Designing a minibinder for a YraN family protein

How can one small protein satisfy an exposed strand edge, a patch of aromatic rings and a helix lined with arginines and glutamines? This site on a YraN family protein from Balneatrix alpica offers all three, mixing oily surfaces with polar groups that need new partners when water is displaced.

Target sequence: MHAFWRGRSGEDRALAFLQQRGWKLLGRNLRLADGELDLVMLDGQTLVFIEVKLRQQQALVDPASAVDARKQQRLRHAAQAFLQANPKWQQHFCRFDVVCVTETNQQFHYQLLSNAFS

Starting minibinder, 74 residues: ERKVFEMVLNPEEEALLLAFSAIKQEAEELKERLKELAKKNPKEAKKIEEIYDKVKTAMDEAQEDLNEILGKNQ

In silico complex, binder last:
């Protein structure tokens, strides 16, 4: 693992990448129900729950396998808890995205898998 | 629908992206503190709101320029 990564978290990198795309941060590292939401953001009017993956080499190749079923269920429970705690977002469309951050050959690769699971 | 979007940055570009993100986080803190100041100073509330408007405009313009530069490297 490169020392630079230890000084800046993968979540910090994912946040910066999504902010550059115009997304607005609503929360991070929220422990809710039996899960944890890495990032909660707005993409326009859509509420997005983001899982951050830190990879050494592999790009995302299969959206269905990016987050295993057990983790998906915990993320759904956490997202439901977030909506119950924040009623103003209950009428917004929601989705789950994955951001993969990879450092290879002194390049930083960002991949956004939109609508990774439901 | 499912989509994959990619971006590749060199270390200098990545450092700029991270620095700009930190500035955005501080600007949100500034916004909240200016709201508190405006509540305590209603006669100056319009001037206080204009402080944040200036910051937001400058940040939006800078973000557009940064995106253009980063987009040229993709």
């Amino acid at each position: 693992m490169h020392a630079f990564w230890r000084g800046r978290s993968g979540e910090d990198r994912a946040l910066a990448f999504l902010q550059q795309r115009g997304w607005k941060l609503l929360g991070r590292n929220l422990r809710l129900a039996d899960g944890e939401l890495d990032l909660v953001m707005l993409d326009g009017q859509t509420l997005v729950f983001i899982e951050v993956k830190l990879r050494q080499q592999q790009a995302l190749v299969d959206p269905a396998s990016a987050v295993d079923a057990r983790k998906q269920q915990r993320l759904r429970h956490a997202a439901q808890a977030f909506l119950q705690a924040n009623p103003k977002w209950q009428q917004h469309f929601c989705r789950f995205d994955v951001v993969c951050v990879t450092e290879t050959n002194q390049q930083f690769h960002y991949q956004l898998l939109s609508n990774a699971f439901s | 629908e499912r989509k994959v979007f990619e971006m590749v940055l060199n270390p200098e570009e990545e450092a700029l992206l991270l620095a700009f993100s930190a500035i955005k986080q501080e600007a949100e803190e500034l916004k909240e503190r200016l709201k508190e100041l405006a509540k305590k100073n209603p006669k100056e509330a319009k001037k206080i709101e204009e402080i944040y408007d200036k910051v937001k405009t400058a940040m939006d313009e800078a973000q557009e320029d940064l995106n253009e530069i980063l987009g040229k490297n993709q």

The binder begins with its strand paired along the target's backbone from Phe108 to Ser114. Its first helix lies against the target helix carrying Arg13 and Gln20, and its second also reaches Gln20. Each round makes substitutions in the running best. Every structure and outcome here comes from computation, not from measurement.

Round 1. What does Leu9Trp/Asn10Tyr do? Prediction: Affinity is about the same, so the starting design stays. Binder Trp9 keeps leucine's backbone hydrogen bond to target Phe108 and its packing against Tyr110, while also reaching Ala16, Phe17 and Gln20. Binder Tyr10 meets target Gln107. Losses elsewhere, including the hydrogen bond from binder Glu14 to target Tyr110, may offset these additions.

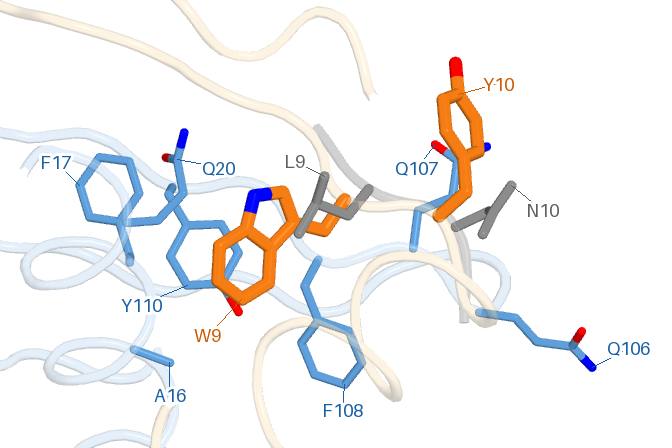
Leu9Trp/Asn10Tyr near target Phe17, Gln107 and Tyr110, with old side chains gray, new ones orange and target residues blue. Each close-up shows one of several predicted models, with close polar atoms joined by dashes; the description keeps to bonds found in a majority of the models.

Round 2. How does Glu14Asp fare? Prediction: Predicted affinity is higher, making this the running best. Aspartate, one carbon shorter, preserves the first helix's salt bridge to target Arg13, hydrogen bond to Tyr110 and contact with Phe108, though it stops packing against Tyr110. Binder Leu18 now touches target Asp12. The shorter acid may make the same polar links with less crowding.

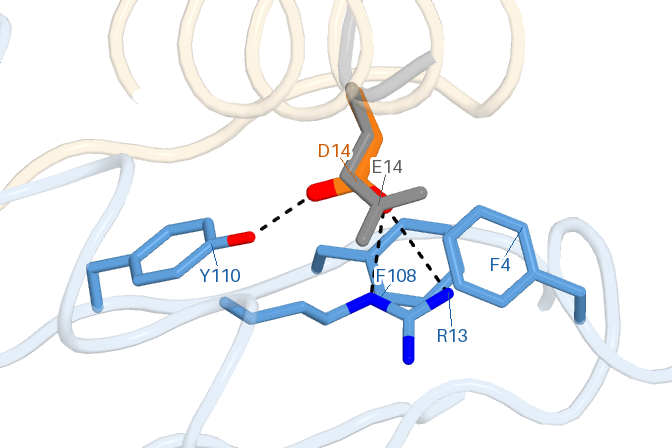
Glu14Asp beside target Arg13, Phe108 and Tyr110.

Round 3. What follows from Phe5Tyr/Glu6Thr/Lys24Phe? Prediction: Affinity holds level, and none is kept. On the strand, Tyr5 reproduces phenylalanine's contacts, while Thr6 loses the hydrogen bond to target Gln111. On the first helix, Phe24 only grazes target Gln19, whose backbone the lysine bonds to. Binder Gln63 picks up a bond to that backbone, perhaps compensating.

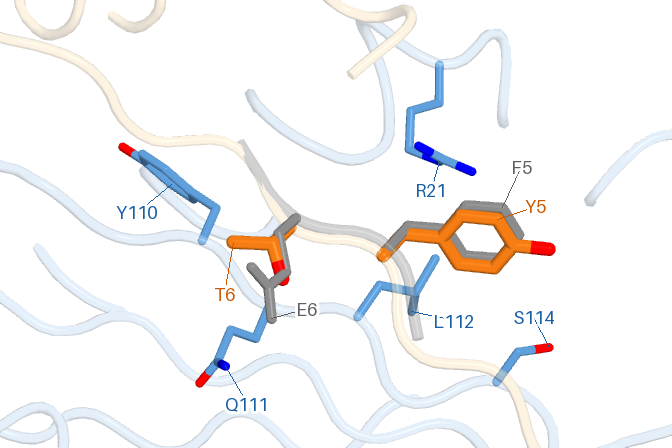
Phe5Tyr/Glu6Thr with target Arg21, Gln111 and Leu112.

Round 4. What about Val4Arg/Ala22Asp/Gln63Arg? Prediction: A predicted gain carries all three forward. Binder Arg4 rests against target Leu113, which valine hardly reaches, and Asp22 gives the first helix a salt bridge to target Arg8. On the second helix, Arg63 goes beyond glutamine's simple packing to hydrogen-bond with target Gln20, including its backbone, and touch Gly22. Any of the three could contribute.

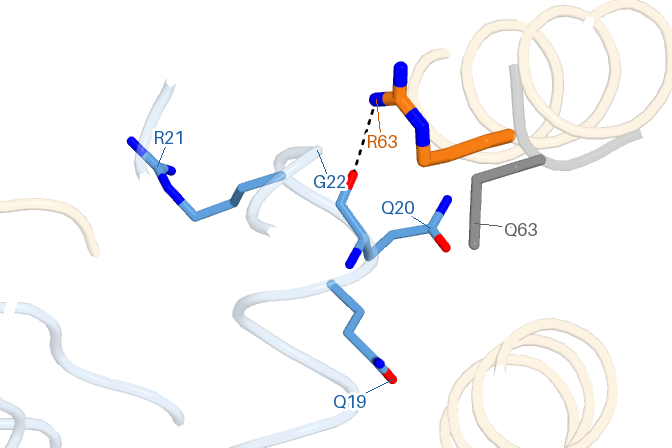
Gln63Arg near target Gln20 and Gly22.

Round 5. Does Phe5Tyr/Glu6Thr/Met7Leu change things? Prediction: There is no clear gain or loss, and the running best stands. Binder Thr6 largely withdraws from target Gln111, and binder Leu7 retains methionine's packing with target Phe17 but not Tyr110. Positions 5 and 7 keep their backbone hydrogen bonds, which may explain the tolerance.

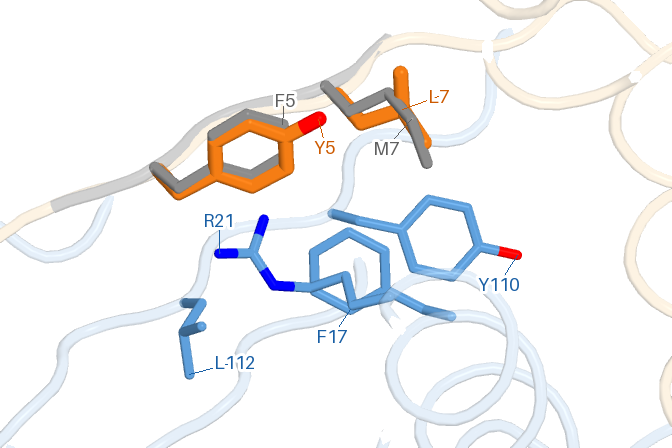
Phe5Tyr/Met7Leu beside target Phe17, Arg21 and Tyr110.

Round 6. What does Phe5Tyr do alone? Prediction: Affinity is essentially unchanged, so phenylalanine stays. The ring trades contact with target Phe17 for Leu112 and remains against Arg21, with the strand pairing intact. The added hydroxyl finds no evident partner.

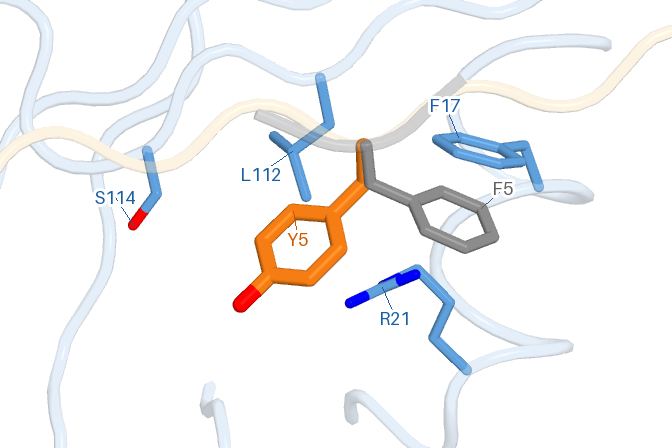
Phe5Tyr among target Phe17, Arg21 and Leu112.

Round 7. How does Glu1Ser/Asp14Ser compare? Prediction: Predicted affinity is similar, and neither is adopted. The binder's first residue hardly engages the target either way. Ser14 replaces the salt bridge to target Arg13 with a hydrogen bond and still bonds to Tyr110, although binder Met7 and Leu17 lose some packing. A small polar residue apparently suffices here, even uncharged.

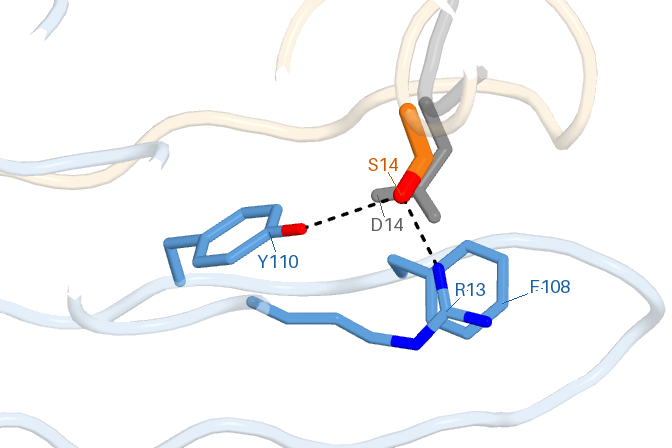
Asp14Ser with target Arg13, Phe108 and Tyr110.

Round 8. What comes of Val8Leu/Asn67Leu? Prediction: Predicted affinity is lower, and the pair is dropped. Binder Leu8 touches target Gln107 and His109, as valine does. On the second helix, Leu67 still meets target Gln20 but cannot make asparagine's hydrogen bonds to its side chain and backbone. That seems the likelier cause, though neither substitution is tested alone.

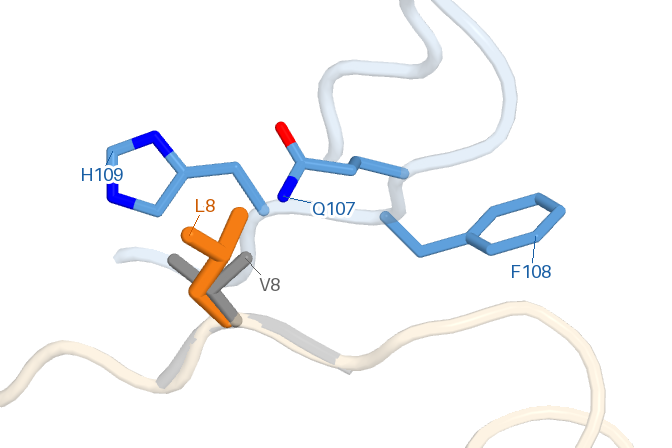
Val8Leu beside target Gln107 and His109.

Round 9. Where does Lys3Val/Pro11Ser/Asp14Ile lead? Prediction: The result is a large predicted loss, so none is kept. Binder Val3 retains the backbone bond to target Ser114, while position 11 shifts from target Gln106 to Trp5. Ile14 puts branched hydrocarbon against target Arg13 and Tyr110, removing the polar links to both, and binder Met7 and Leu17 lose packing. Position 14 is a plausible cause, but removing proline at the helix's start may matter too.

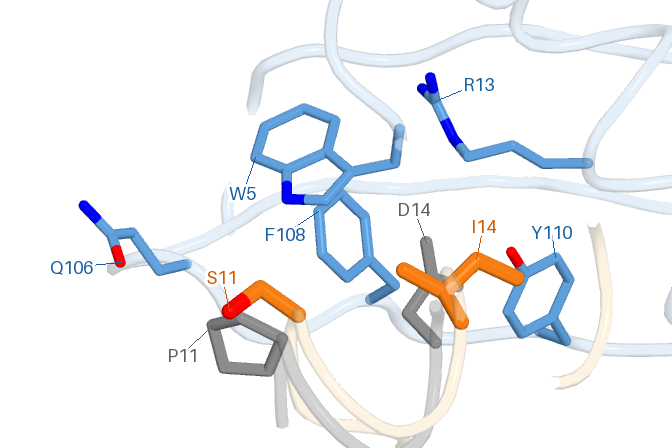
Pro11Ser/Asp14Ile near target Trp5, Arg13, Gln106 and Tyr110.

Round 10. What is the effect of Arg63Leu? Prediction: A predicted loss leaves arginine in place. Leucine gives up the hydrogen bonds to target Gln20 and the contact with Gly22, merely brushing Gln19 and Gln20. This end of the target helix seems to suit a long hydrogen-bond donor.

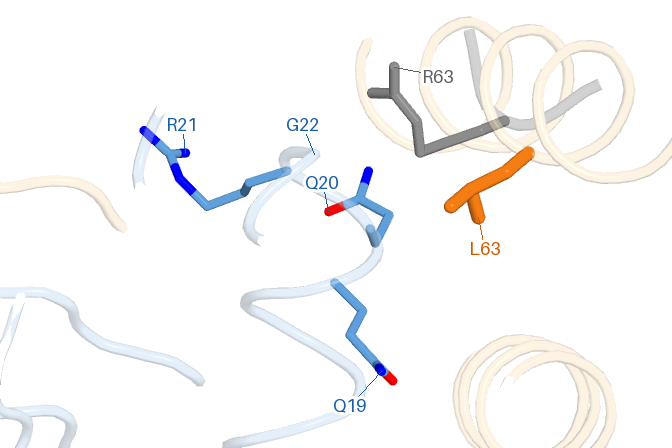
Arg63Leu with target Gln19, Gln20 and Gly22.

Round 11. What happens with Asp14Phe? Prediction: Predicted affinity is far lower, and aspartate stays. The variant cannot be placed reliably on the target, so its contacts are unknown. A bulky ring presumably fits poorly where aspartate bonds to target Arg13 and Tyr110.

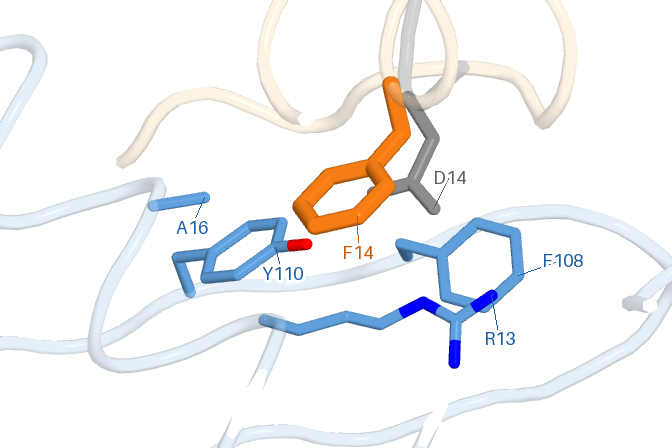
Asp14Phe laid onto the earlier design's pose, near target Arg13, Phe108 and Tyr110.

Round 12. How does Lys3His/Asn10Thr/Leu18Trp turn out? Prediction: The predicted loss is large, and all three are discarded. Binder His3 keeps its strand pairing, and Thr10 remains peripheral. On the first helix, Trp18 stays against target Arg8 but trades Arg13 for Asp12, while binder Met7 stops packing with target Tyr110. Tryptophan's bulk may disturb the fit, but these modest shifts do not fully explain the drop.

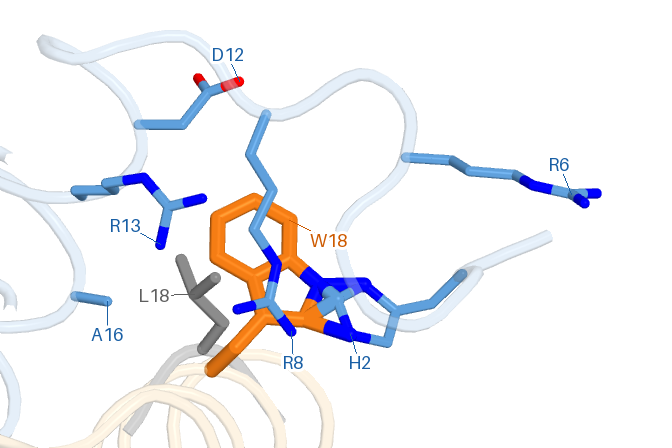
Leu18Trp among target Arg8, Asp12 and Arg13.

Round 13. What does Lys24Tyr/Arg33Glu bring? Prediction: Predicted affinity is higher, and both join the running best. Binder Tyr24 keeps lysine's contact with target Gln19 and adds packing and a hydrogen bond to Gln20. Binder Glu28 also forms a salt bridge with the target's own Lys24. Tyrosine's hydroxyl may supply what phenylalanine lacks in round 3. Position 33 makes no lasting target contact before or after, though an indirect charge effect is possible.

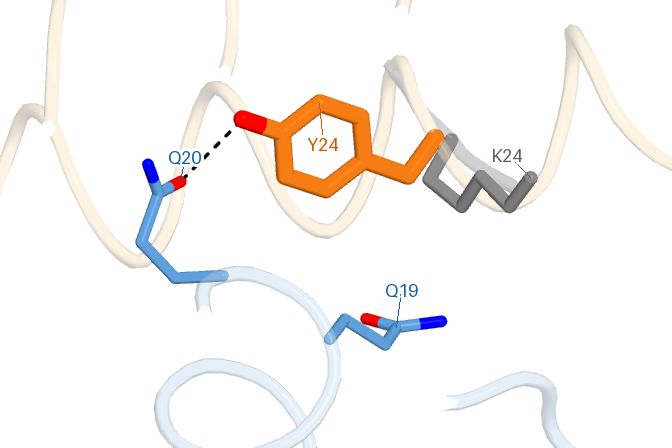
Lys24Tyr beside target Gln19 and Gln20.

Round 14. Does Gln25Thr make a difference? Prediction: Affinity stays about level, so glutamine remains. On the first helix, threonine hydrogen-bonds to target Gln19, which glutamine only skims. The new bond may do little more than replace one with water.

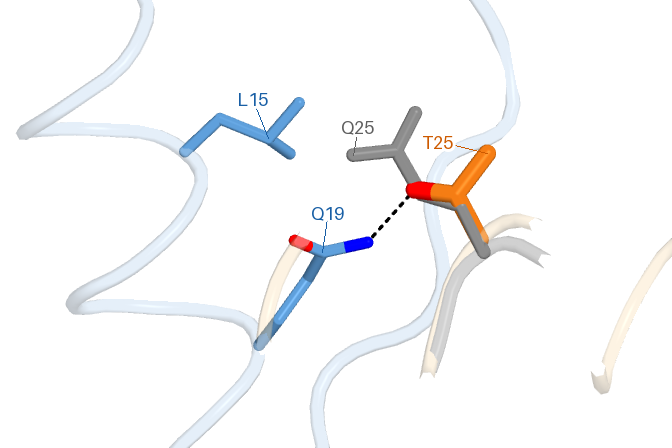
Gln25Thr near target Leu15 and Gln19.

Round 15. How does Phe5Tyr/Val8Thr perform? Prediction: Neither gain nor loss emerges, and the running best holds. Binder Tyr5 adds packing with target Leu112, and binder Thr8 adds a hydrogen bond to target His109. Both closely resemble the residues they replace, probably leaving the strand's fit much the same.

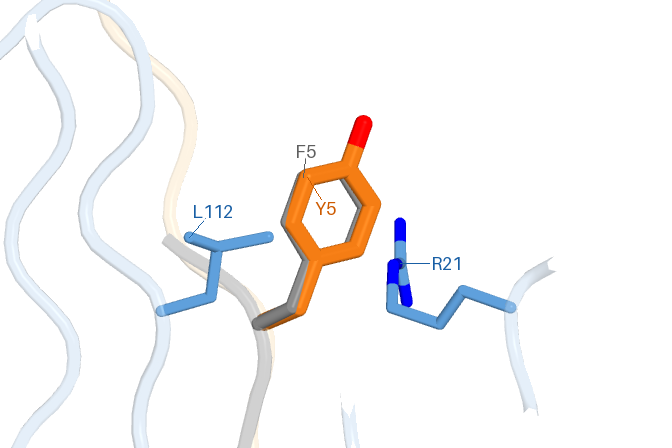
Phe5Tyr with target Arg21 and Leu112.

Round 16. What does Val8Thr do by itself? Prediction: Predicted affinity is about unchanged, and valine stays. Threonine preserves the packing against target Gln107 and His109 and again bonds to His109. The cost of stripping water from its hydroxyl may cancel the benefit.

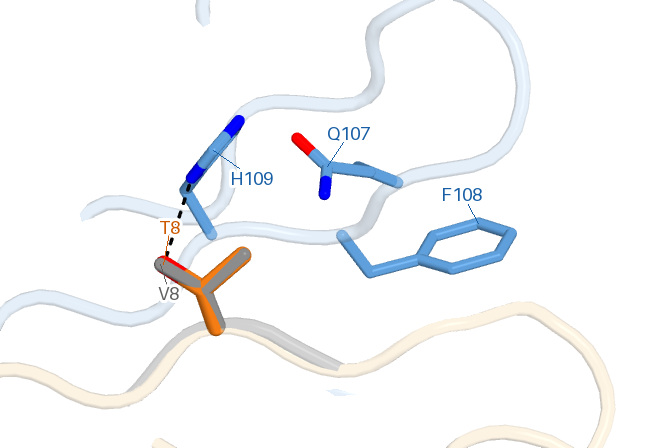
Val8Thr beside target Gln107 and His109.

The overall best is the round 13 design, carrying Val4Arg/Glu14Asp/Ala22Asp/Lys24Tyr/Arg33Glu/Gln63Arg. Its predicted affinity is far higher than the starting design's, and its interface is modelled with confidence.

Final sequence: ERKRFEMVLNPEEDALLLAFSDIYQEAEELKEELKELAKKNPKEAKKIEEIYDKVKTAMDEAREDLNEILGKNQ

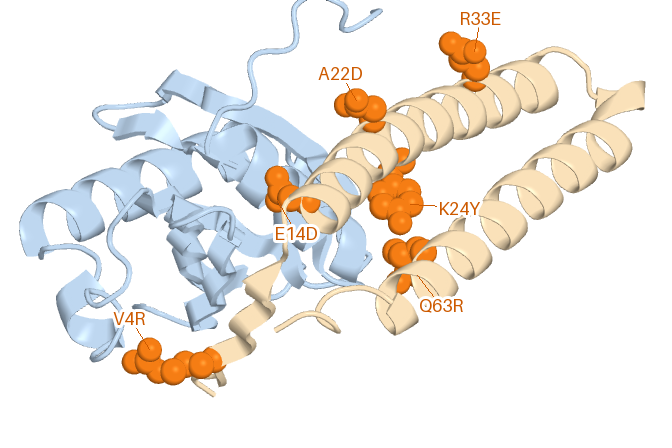
The whole final complex, with the target pale blue, the binder pale orange and side chains that differ from the start as orange spheres.

What does this target want? The predictions favor a binder strand whose positions 3, 5, 7 and 9 pair with the backbone of target Ser114, Leu112, Tyr110 and Phe108, with some freedom in the side chains. Hydrophobic Met7, Leu9 and Leu17 on the binder cover the target's Phe17 and Tyr110 patch.

Around that core, they favor well-placed polar groups. Binder position 14 suits a short polar residue that bonds to target Arg13 and Tyr110, with aspartate ahead of glutamate and serine apparently tolerated. Target Gln20 is best surrounded by hydrogen-bonding partners, here binder Tyr24, Arg63 and Asn67. Binder acids at 22 and 28 pair with target Arg8 and Lys24, though their separate value is untested.

The predictions argue against bulky hydrophobic residues at binder position 14 and leucine at 63 and, less certainly, leucine at 67 and tryptophan at 18. An extra contact does not by itself promise a predicted gain.